# Shaping a minibinder against a RatA family toxin

A phenylalanine on one of the target's helices sat at the heart of this site, with both helices of the starting binder resting against it. The target was a type II toxin-antitoxin system RatA family toxin from a Gammaproteobacteria bacterium, and the binder was a 66-residue miniprotein. Every structure and binding effect here came from computation, with nothing measured.

Target sequence: MRPFSSPGMTYSHTSIVDLSCEEMFHIVNDVESYPEFISFCNAGRLDQMHADGYTASIEFNLGKFSKHITTRNFVSPYSSVSMRLVSGPFKRMNGTWTFSELGEKKCQVNLEVEYEFSNRATALALGPFTKTLPKVMLESFKSEAKRRCRNQQLANRS

Starting binder: DDGDEDVIAVLAQILDILDSAMEILKEELKRGDDDDPDDLREAYAIVESMYRDFSSLYRRRRRRAQ

Computed backbone of the complex, before any changes:
């Protein structure tokens, strides 16, 4: 007897970075630049600005197949970004970036994601793979942050 | 160098995960139960395509590390 529904999943990853929370917050919210540094992302678009955040859409690849996710993001500068699913391949999804200052140019960054797949086939196919996504996402943002910092240092020396 | 070995290990883990997903989906398709077989076939096609991409990347990274 097969189960009728996929259980909800919660996964999180915490890392400490040698950047300010302001710097990390801006990179996380720079959705239109995501295709430049997130390898499975094809496009990022700001759909609408709101008083307390924005709505954004991301196109991403699973092999040669393209999928879209749209989230309503609530921001608290420079401490958090809370994401709520508007549309995508999930029955539901919530995400929260949290930034905690640890000192000068040192930030503790956490990404927590809670989600439920829209159908059993998707859960069987992608469930184990999506457990790695918070870590992969955070590492991608950390790498981009270092690249931007290096480029700024080179520009300042010229 | 050390960064290449870490990436190679992660890619191997991803390939194992995707291979296991394909086997599970094949088993579900053989059962022919209440699930929509089109959903299962689509999921299988996606995982298979991902496997090919990560296999290619894995082989390129191993060649670099040698």
């Amino acid at each position: 007897m097969r189960p009728f529904s996929s259980p909800g999943m919660t996964y999180s990853h915490t890392s400490i970075v040698d950047l300010s929370c302001e710097e990390m917050f801006h990179i996380v919210n720079d959705v239109e630049s995501y295709p430049e540094f997130i390898s499975f992302c094809n496009a990022g678009r700001l759909d609408q600005m709101h008083a307390d955040g924005y709505t954004a859409s991301i196109e991403f690849n699973l092999g040669k197949f393209s999928k879209h996710i749209t989230t309503r993001n609530f921001v608290s500068p420079y401490s958090s970004v809370s994401m709520r699913l508007v549309s995508g391949p999930f029955k539901r999804m919530n995400g929260t970036w949290t930034f905690s200052e640890l000192g000068e140019k040192k930030c503790q960054v956490n990404l927590e994601v809670e989600y439920e797949f829209s159908n059993r086939a998707t859960a069987l196919a992608l469930g184990p793979f999506t457990k790695t996504l918070p870590k992969v996402m955070l590492e991608s943002f950390k790498s981009e942050a270092k690249r931007r910092c290096r480029n700024q240092q080179l520009a300042n020396r010229s | 160098d050390d960064g290449d070995e870490d990436v190679i290990a992660v890619l191997a883990q991803i390939l194992d995960i995707l291979d296991s997903a394909m086997e599970i989906l094949k088993e579900e398709l053989k059962r022919g139960d209440d699930d929509d077989p089109d959903d299962l076939r689509e999921a299988y096609a996606i995982v298979e395509s991902m496997y090919r991409d990560f296999s290619s990347l894995y082989r390129r990274r191993r060649r670099r590390a040698q």

That phenylalanine was the target's F129, in a largely nonpolar stretch that also included A121, L124, A125 and P128. The target's L62 and F65 lay on nearby strands, and R120 added a positive charge at one end. Each round mutated the running best and was compared with it.

## Round 1: I46Q

We began on the binder's second helix, where I46 lay against the target's L62 and F65. With I46Q, computed binding went down, and no reliable pose emerged. Glutamine probably gave up nonpolar contact without gaining anything in exchange. The starting design stayed.

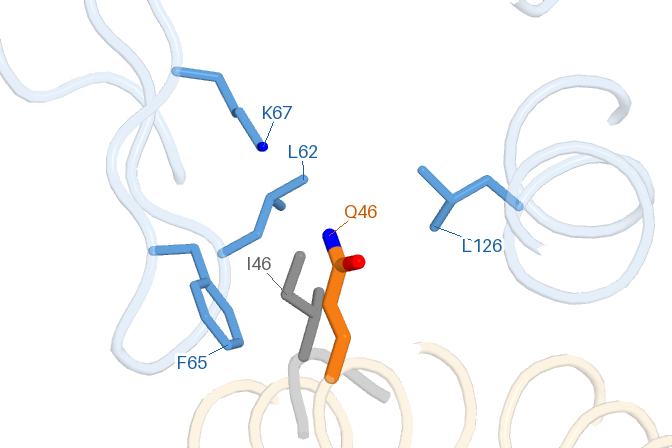
I46Q near the target's L62, F65, K67 and L126, with the old side chain gray, the new one orange and target residues blue. Each close-up shows one of several predicted models, with close polar atoms joined by dashes; a bond that most other predictions lack is treated as absent in the text.

## Round 2: L25W

Over on the first helix, L25W replaced a leucine touching the target's L124 and A125. Computed binding fell, and the mutation was dropped. The binder's placement was uncertain, so we could only infer that tryptophan was too bulky against this helix.

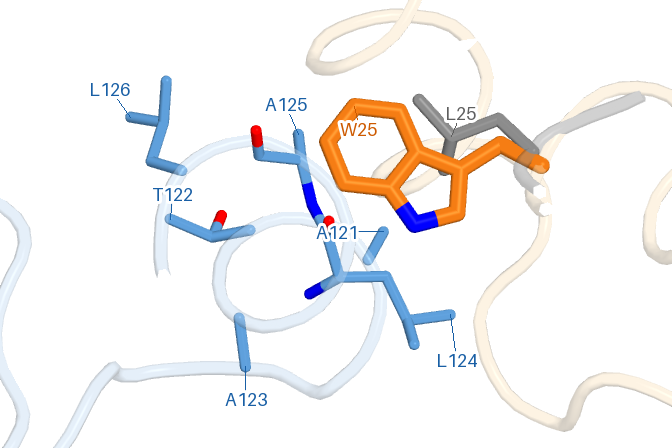
L25W, overlaid on the earlier design's pose, with target residues A121 through L126.

## Round 3: I17V, E28Q, D35E

The binder's I17 touched the target's P128 and F129. Its E28 and loop residue D35 formed salt bridges with the target's R120, and E28 also met L124. Together, I17V, E28Q and D35E lowered computed binding and were set aside. No dependable pose remained to inspect. Removing the charge at E28 may have weakened the hold on R120, but any of these mutations could have contributed.

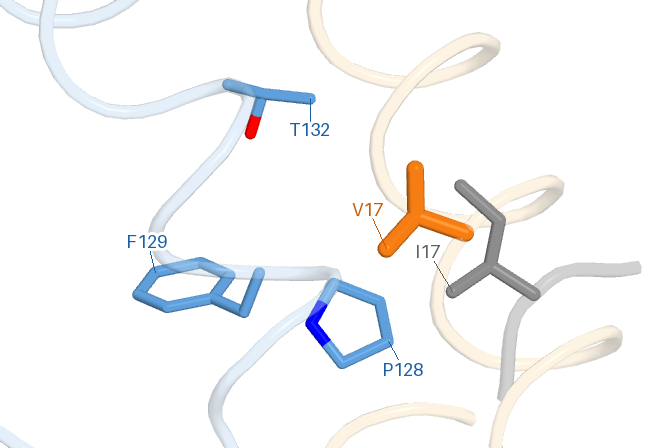
I17V beside the target's P128, F129 and T132.

## Round 4: L40K

The binder's L40, on the second helix, rested on the target's A121. L40K sent computed binding down, so leucine stayed. The model could not place this variant with confidence. A lysine would plausibly have been a poor partner for a small nonpolar surface next to the positive R120.

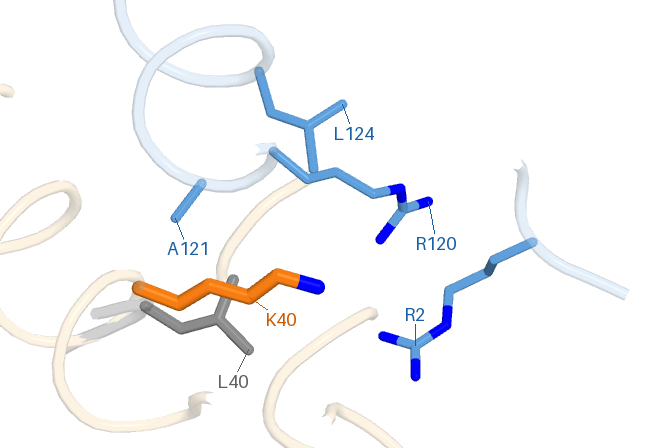
L40K, overlaid on the earlier design's pose, near the target's R120, A121 and L124.

## Round 5: L40F

L40F gave that same position, facing the target's A121, an aromatic ring. Computed binding went up sharply, and this became the running best. The phenylalanine kept A121 and also reached the target's L124. Taken with the lysine result, that suggested a spot suited to a broad nonpolar side chain.

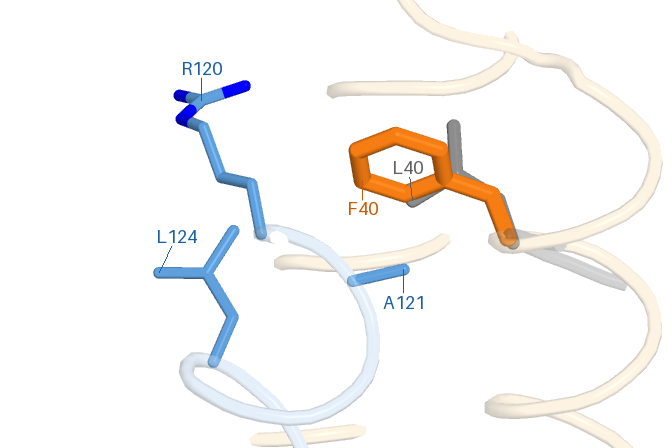
L40F with the target's R120, A121 and L124.

## Round 6: I17D, I46E, M50Q

Now I17D, I46E and M50Q put polar groups in place of nonpolar ones. On the target, I17 had touched P128 and F129, I46 had touched L62 and F65, and M50 had reached L62, L126 and F129. The result was a large rise in computed binding, and all these mutations were carried forward.

Each new side chain found a polar partner on the target. D17 formed a salt bridge with K131 while staying on P128, and E46 formed one with K67 while staying on F65. Q50 touched L62 and hydrogen-bonded to the backbone of A125.

The pose shifted as well. The binder's V10 gained the target's T132 and K135, its I14 moved from F129 to T132, and its A21 and L25 left A125. The charge pairing might explain why glutamate fitted position 46 when neutral glutamine had not, though the surroundings differed and no single mutation could take the credit.

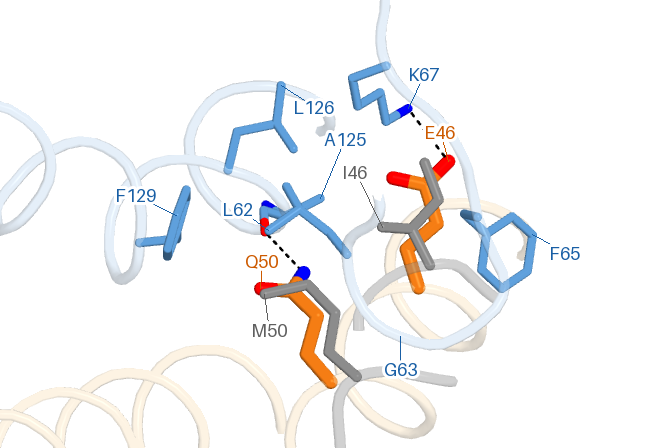
M50Q and I46E among the target's L62, F65, K67, A125, L126 and F129.

## Round 7: D6R, I14L, A45D

On the first helix, D6 had no lasting target contact and I14 touched the target's T132. On the second, A45 only grazed the target's F65. With D6R, I14L and A45D, computed binding rose, giving a new running best.

R6 formed a salt bridge with the target's E139, although it also came near the positive K142. L14 spanned the target's P128 and T132, while D45 made no steady contact. Elsewhere, the binder's F40 gained the target's R120, its R61 hydrogen-bonded to S39, and its A21 left L124. The charge reversal and the leucine's wider reach were both plausible contributors.

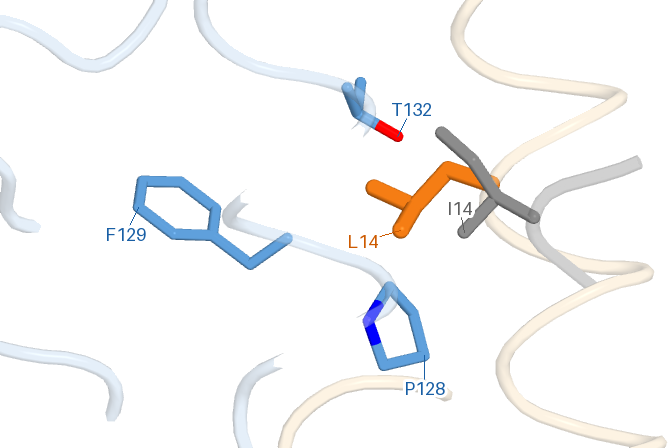
I14L near the target's P128, F129 and T132.

## Round 8: V10I, Q13E, L57E

The binder's V10 lay against the target's K135 and V136, Q13 had no regular partner, and L57, on the second helix, touched the target's F40 and L62. V10I, Q13E and L57E left computed binding about level and were not kept.

I10 added the target's T132, E13 formed a salt bridge with K135, and E57 kept the leucine's neighbours. The hydrogen bond from the binder's R61 disappeared, however. Gains and losses may have cancelled, so a new salt bridge was no guarantee of progress.

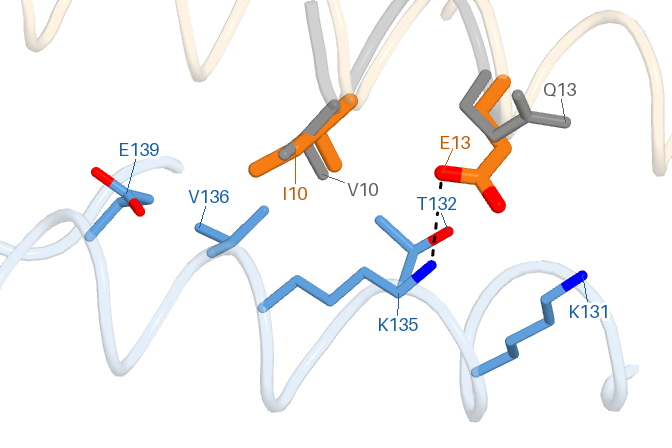
V10I and Q13E with the target's K131, T132, K135, V136 and E139.

## Round 9: Q50M

Q50M restored the original methionine, replacing a glutamine that now touched the target's F65 and hydrogen-bonded to the backbone of A125. Down went computed binding, and glutamine stayed. Methionine contacted the target's L62 but could not make that bond. Because this mutation stood alone, it was direct support for glutamine, most likely through its amide.

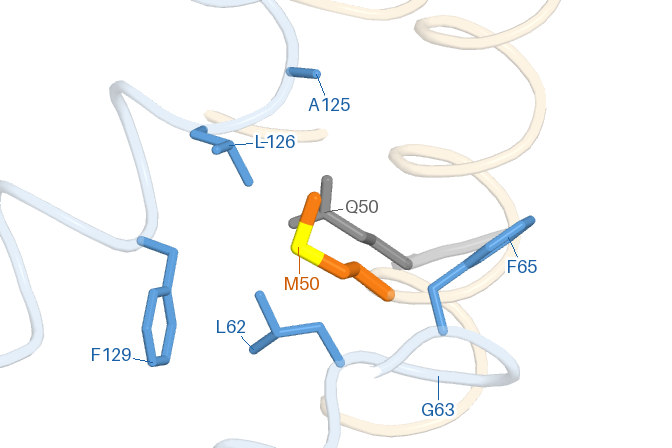
Q50M among the target's L62, F65, A125, L126 and F129.

## Round 10: G3H

Near the start of the first helix, G3 just brushed the target's S143. G3H made little difference to computed binding and was not adopted. Histidine touched the target's E139 and S143 and hydrogen-bonded to the E139 backbone. Contacts so near the chain's end may have been too mobile to count for much.

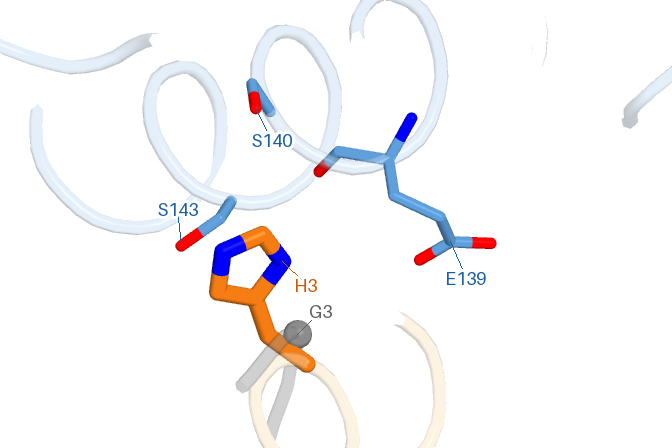
G3H beside the target's E139, S140 and S143.

## Round 11: E28R, V47D, D53E

The binder's E28 paired with the target's R120, and V47 sat on A125. D53 touched the target's L62 and G63 and hydrogen-bonded to the backbone of K64 and F65. Under E28R, V47D and D53E, computed binding dropped steeply, and the set was discarded.

With no trustworthy pose, we had only suspects. R28 would have faced a like charge, D47 would have pressed a charge onto a nonpolar surface, and the longer E53 might have overshot its backbone partners.

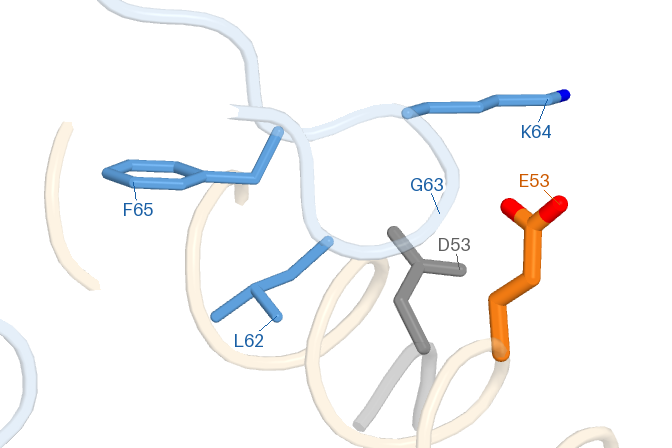
D53E near the target's L62, G63, K64 and F65.

## Round 12: D1N, V10I, L57E

Here V10I and L57E returned alongside D1N. The terminal D1 had no stable contact, V10 touched the target's K135 and V136, and L57 met its F40 and L62. Computed binding held roughly steady, as did the running best. N1 stayed free, I10 and E57 kept the same partners, and the binder's R61 again lost the target's S39. Positions 10 and 57 appeared to tolerate these mutations, at least together.

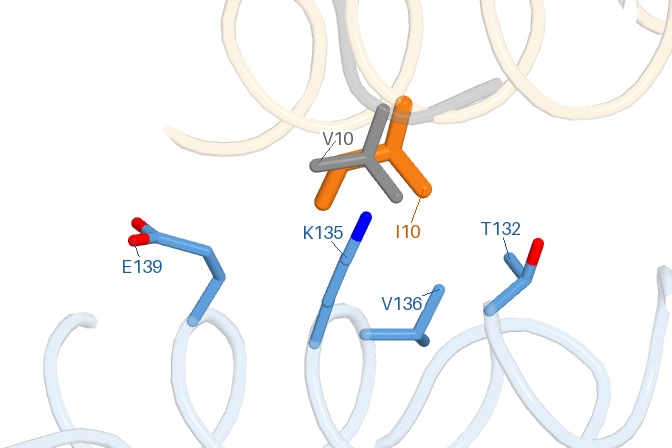
V10I with the target's T132, K135, V136 and E139.

## Round 13: L18A, L25K, F54M

On the first helix, L18 touched the target's P128 and L25 its L124. On the second, F54 nestled among the target's F40, L62, F65 and F129. L18A, L25K and F54M brought a large fall in computed binding and were rejected. The model found no convincing pose. Shrinking one side chain, charging another and removing a ring probably eroded the nonpolar interface, though their shares were unknown.

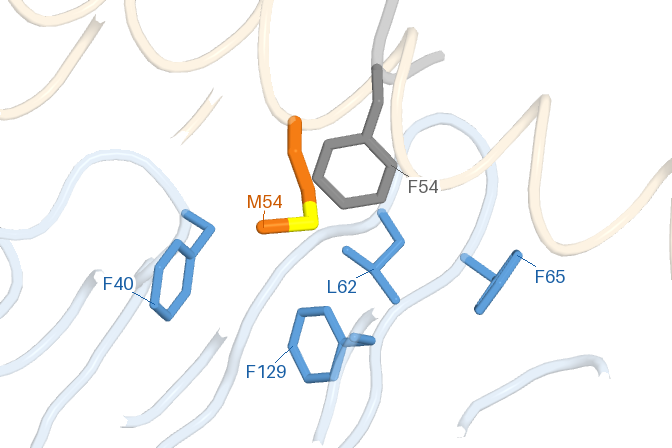
F54M among the target's F40, L62, F65 and F129.

## Round 14: G3S, R6P, F54L

G3S altered the glycine skimming the target's S143, R6P replaced the arginine paired with E139, and F54L changed the ring within the target's nonpolar cluster. Computed binding went down, and none was retained.

Neither S3 nor P6 held a contact, and proline may have disturbed the helix. L54 kept the target's L62 and F129 but lost its F40 and F65. The binder's V7, V10 and L11 picked up the target's F40, while Q50 and R61 lost their hydrogen bonds. Leucine seemed to fill the cluster less fully, but the missing salt bridge could also have mattered.

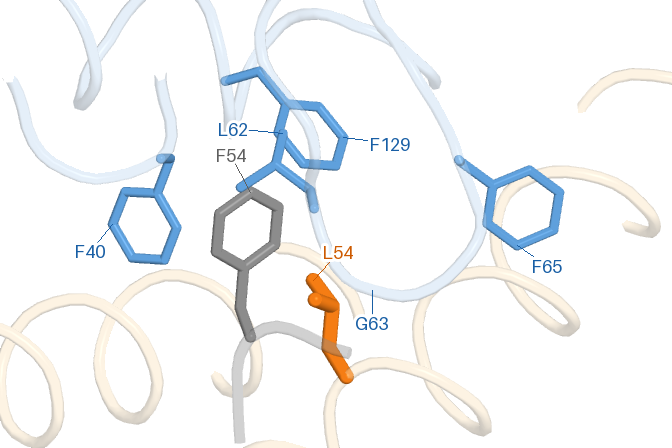
F54L with the target's F40, L62, F65 and F129.

## Round 15: E46D, D53N, L57M

Along the second helix, E46 paired with the target's K67, D53 bonded to the backbone of K64 and F65, and L57 touched the target's F40 and L62. After E46D, D53N and L57M, computed binding was essentially unchanged, so the running best stood.

D46 preserved the salt bridge and touched the target's F65, N53 bonded to the L62 backbone instead, and M57 moved to S39. These conservative mutations apparently offered comparable interactions.

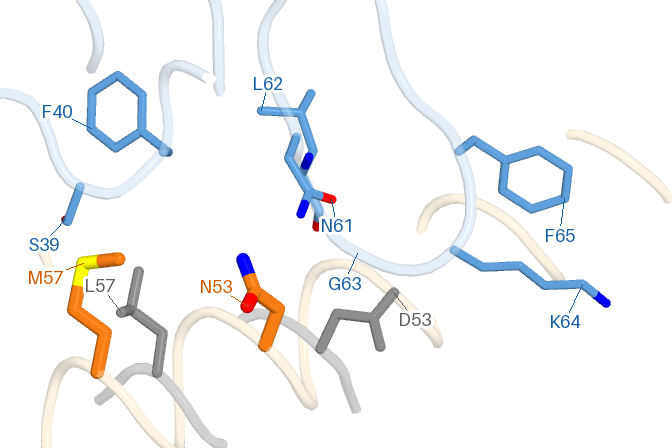
D53N and L57M near the target's S39, F40, L62, G63, K64 and F65.

## Round 16: V7M

V7M lengthened a first-helix side chain that touched the target's E139. Computed binding stayed about where it was, and valine remained. Methionine met the target's V136 instead, while the binder's R61 lost its bond to S39. This looked like an even trade.

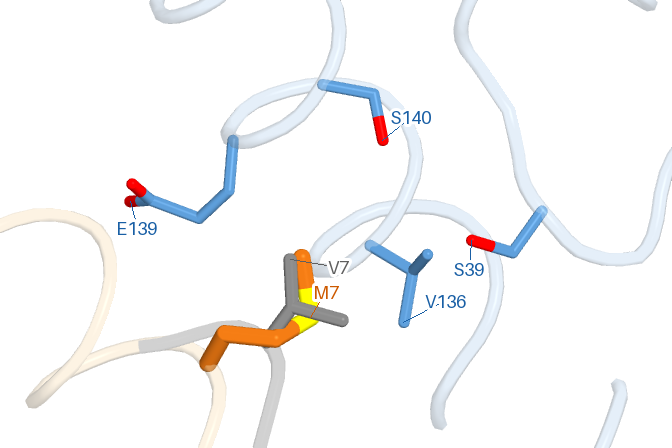
V7M beside the target's S39, V136, E139 and S140.

## What this target wanted

The overall best was the round 7 design, carrying D6R, I14L, I17D, L40F, A45D, I46E and M50Q. Its computed binding was far above the start's, and its interface was predicted with confidence.

Final binder: DDGDERVIAVLAQLLDDLDSAMEILKEELKRGDDDDPDDFREAYDEVESQYRDFSSLYRRRRRRAQ

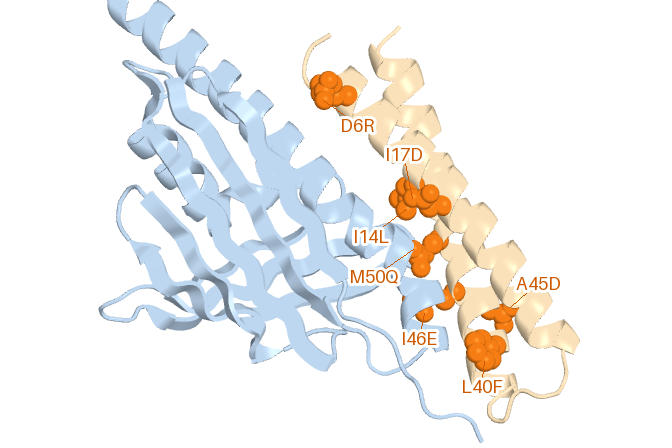
The final complex, with the target pale blue, the binder pale orange and side chains differing from the start as orange spheres.

The predictions most clearly favored phenylalanine at binder position 40, over the target's R120 and A121, and glutamine at 50, bonded to the A125 backbone. With evidence only from combined mutations, they also favored a nonpolar core: leucines at 14 and 18 on the target's P128, V47 on its A125, and F54 amid its F40, L62, F65 and F129.

Around that core, the favored design matched charges, pairing binder R6 with target E139, D17 with K131, E28 with R120 and E46 with K67. A short polar side chain at 53 suited the target's backbone around L62 to F65, while positions 1, 3, 7, 10, 13 and 57 showed some latitude.

The predictions argued against lysine at 40, methionine at 50 and, in the starting design, tryptophan in place of L25 or glutamine at 46. More tentatively, they discouraged a positive charge at 28, charges at 25 or 47, proline at 6 and giving up the ring at 54.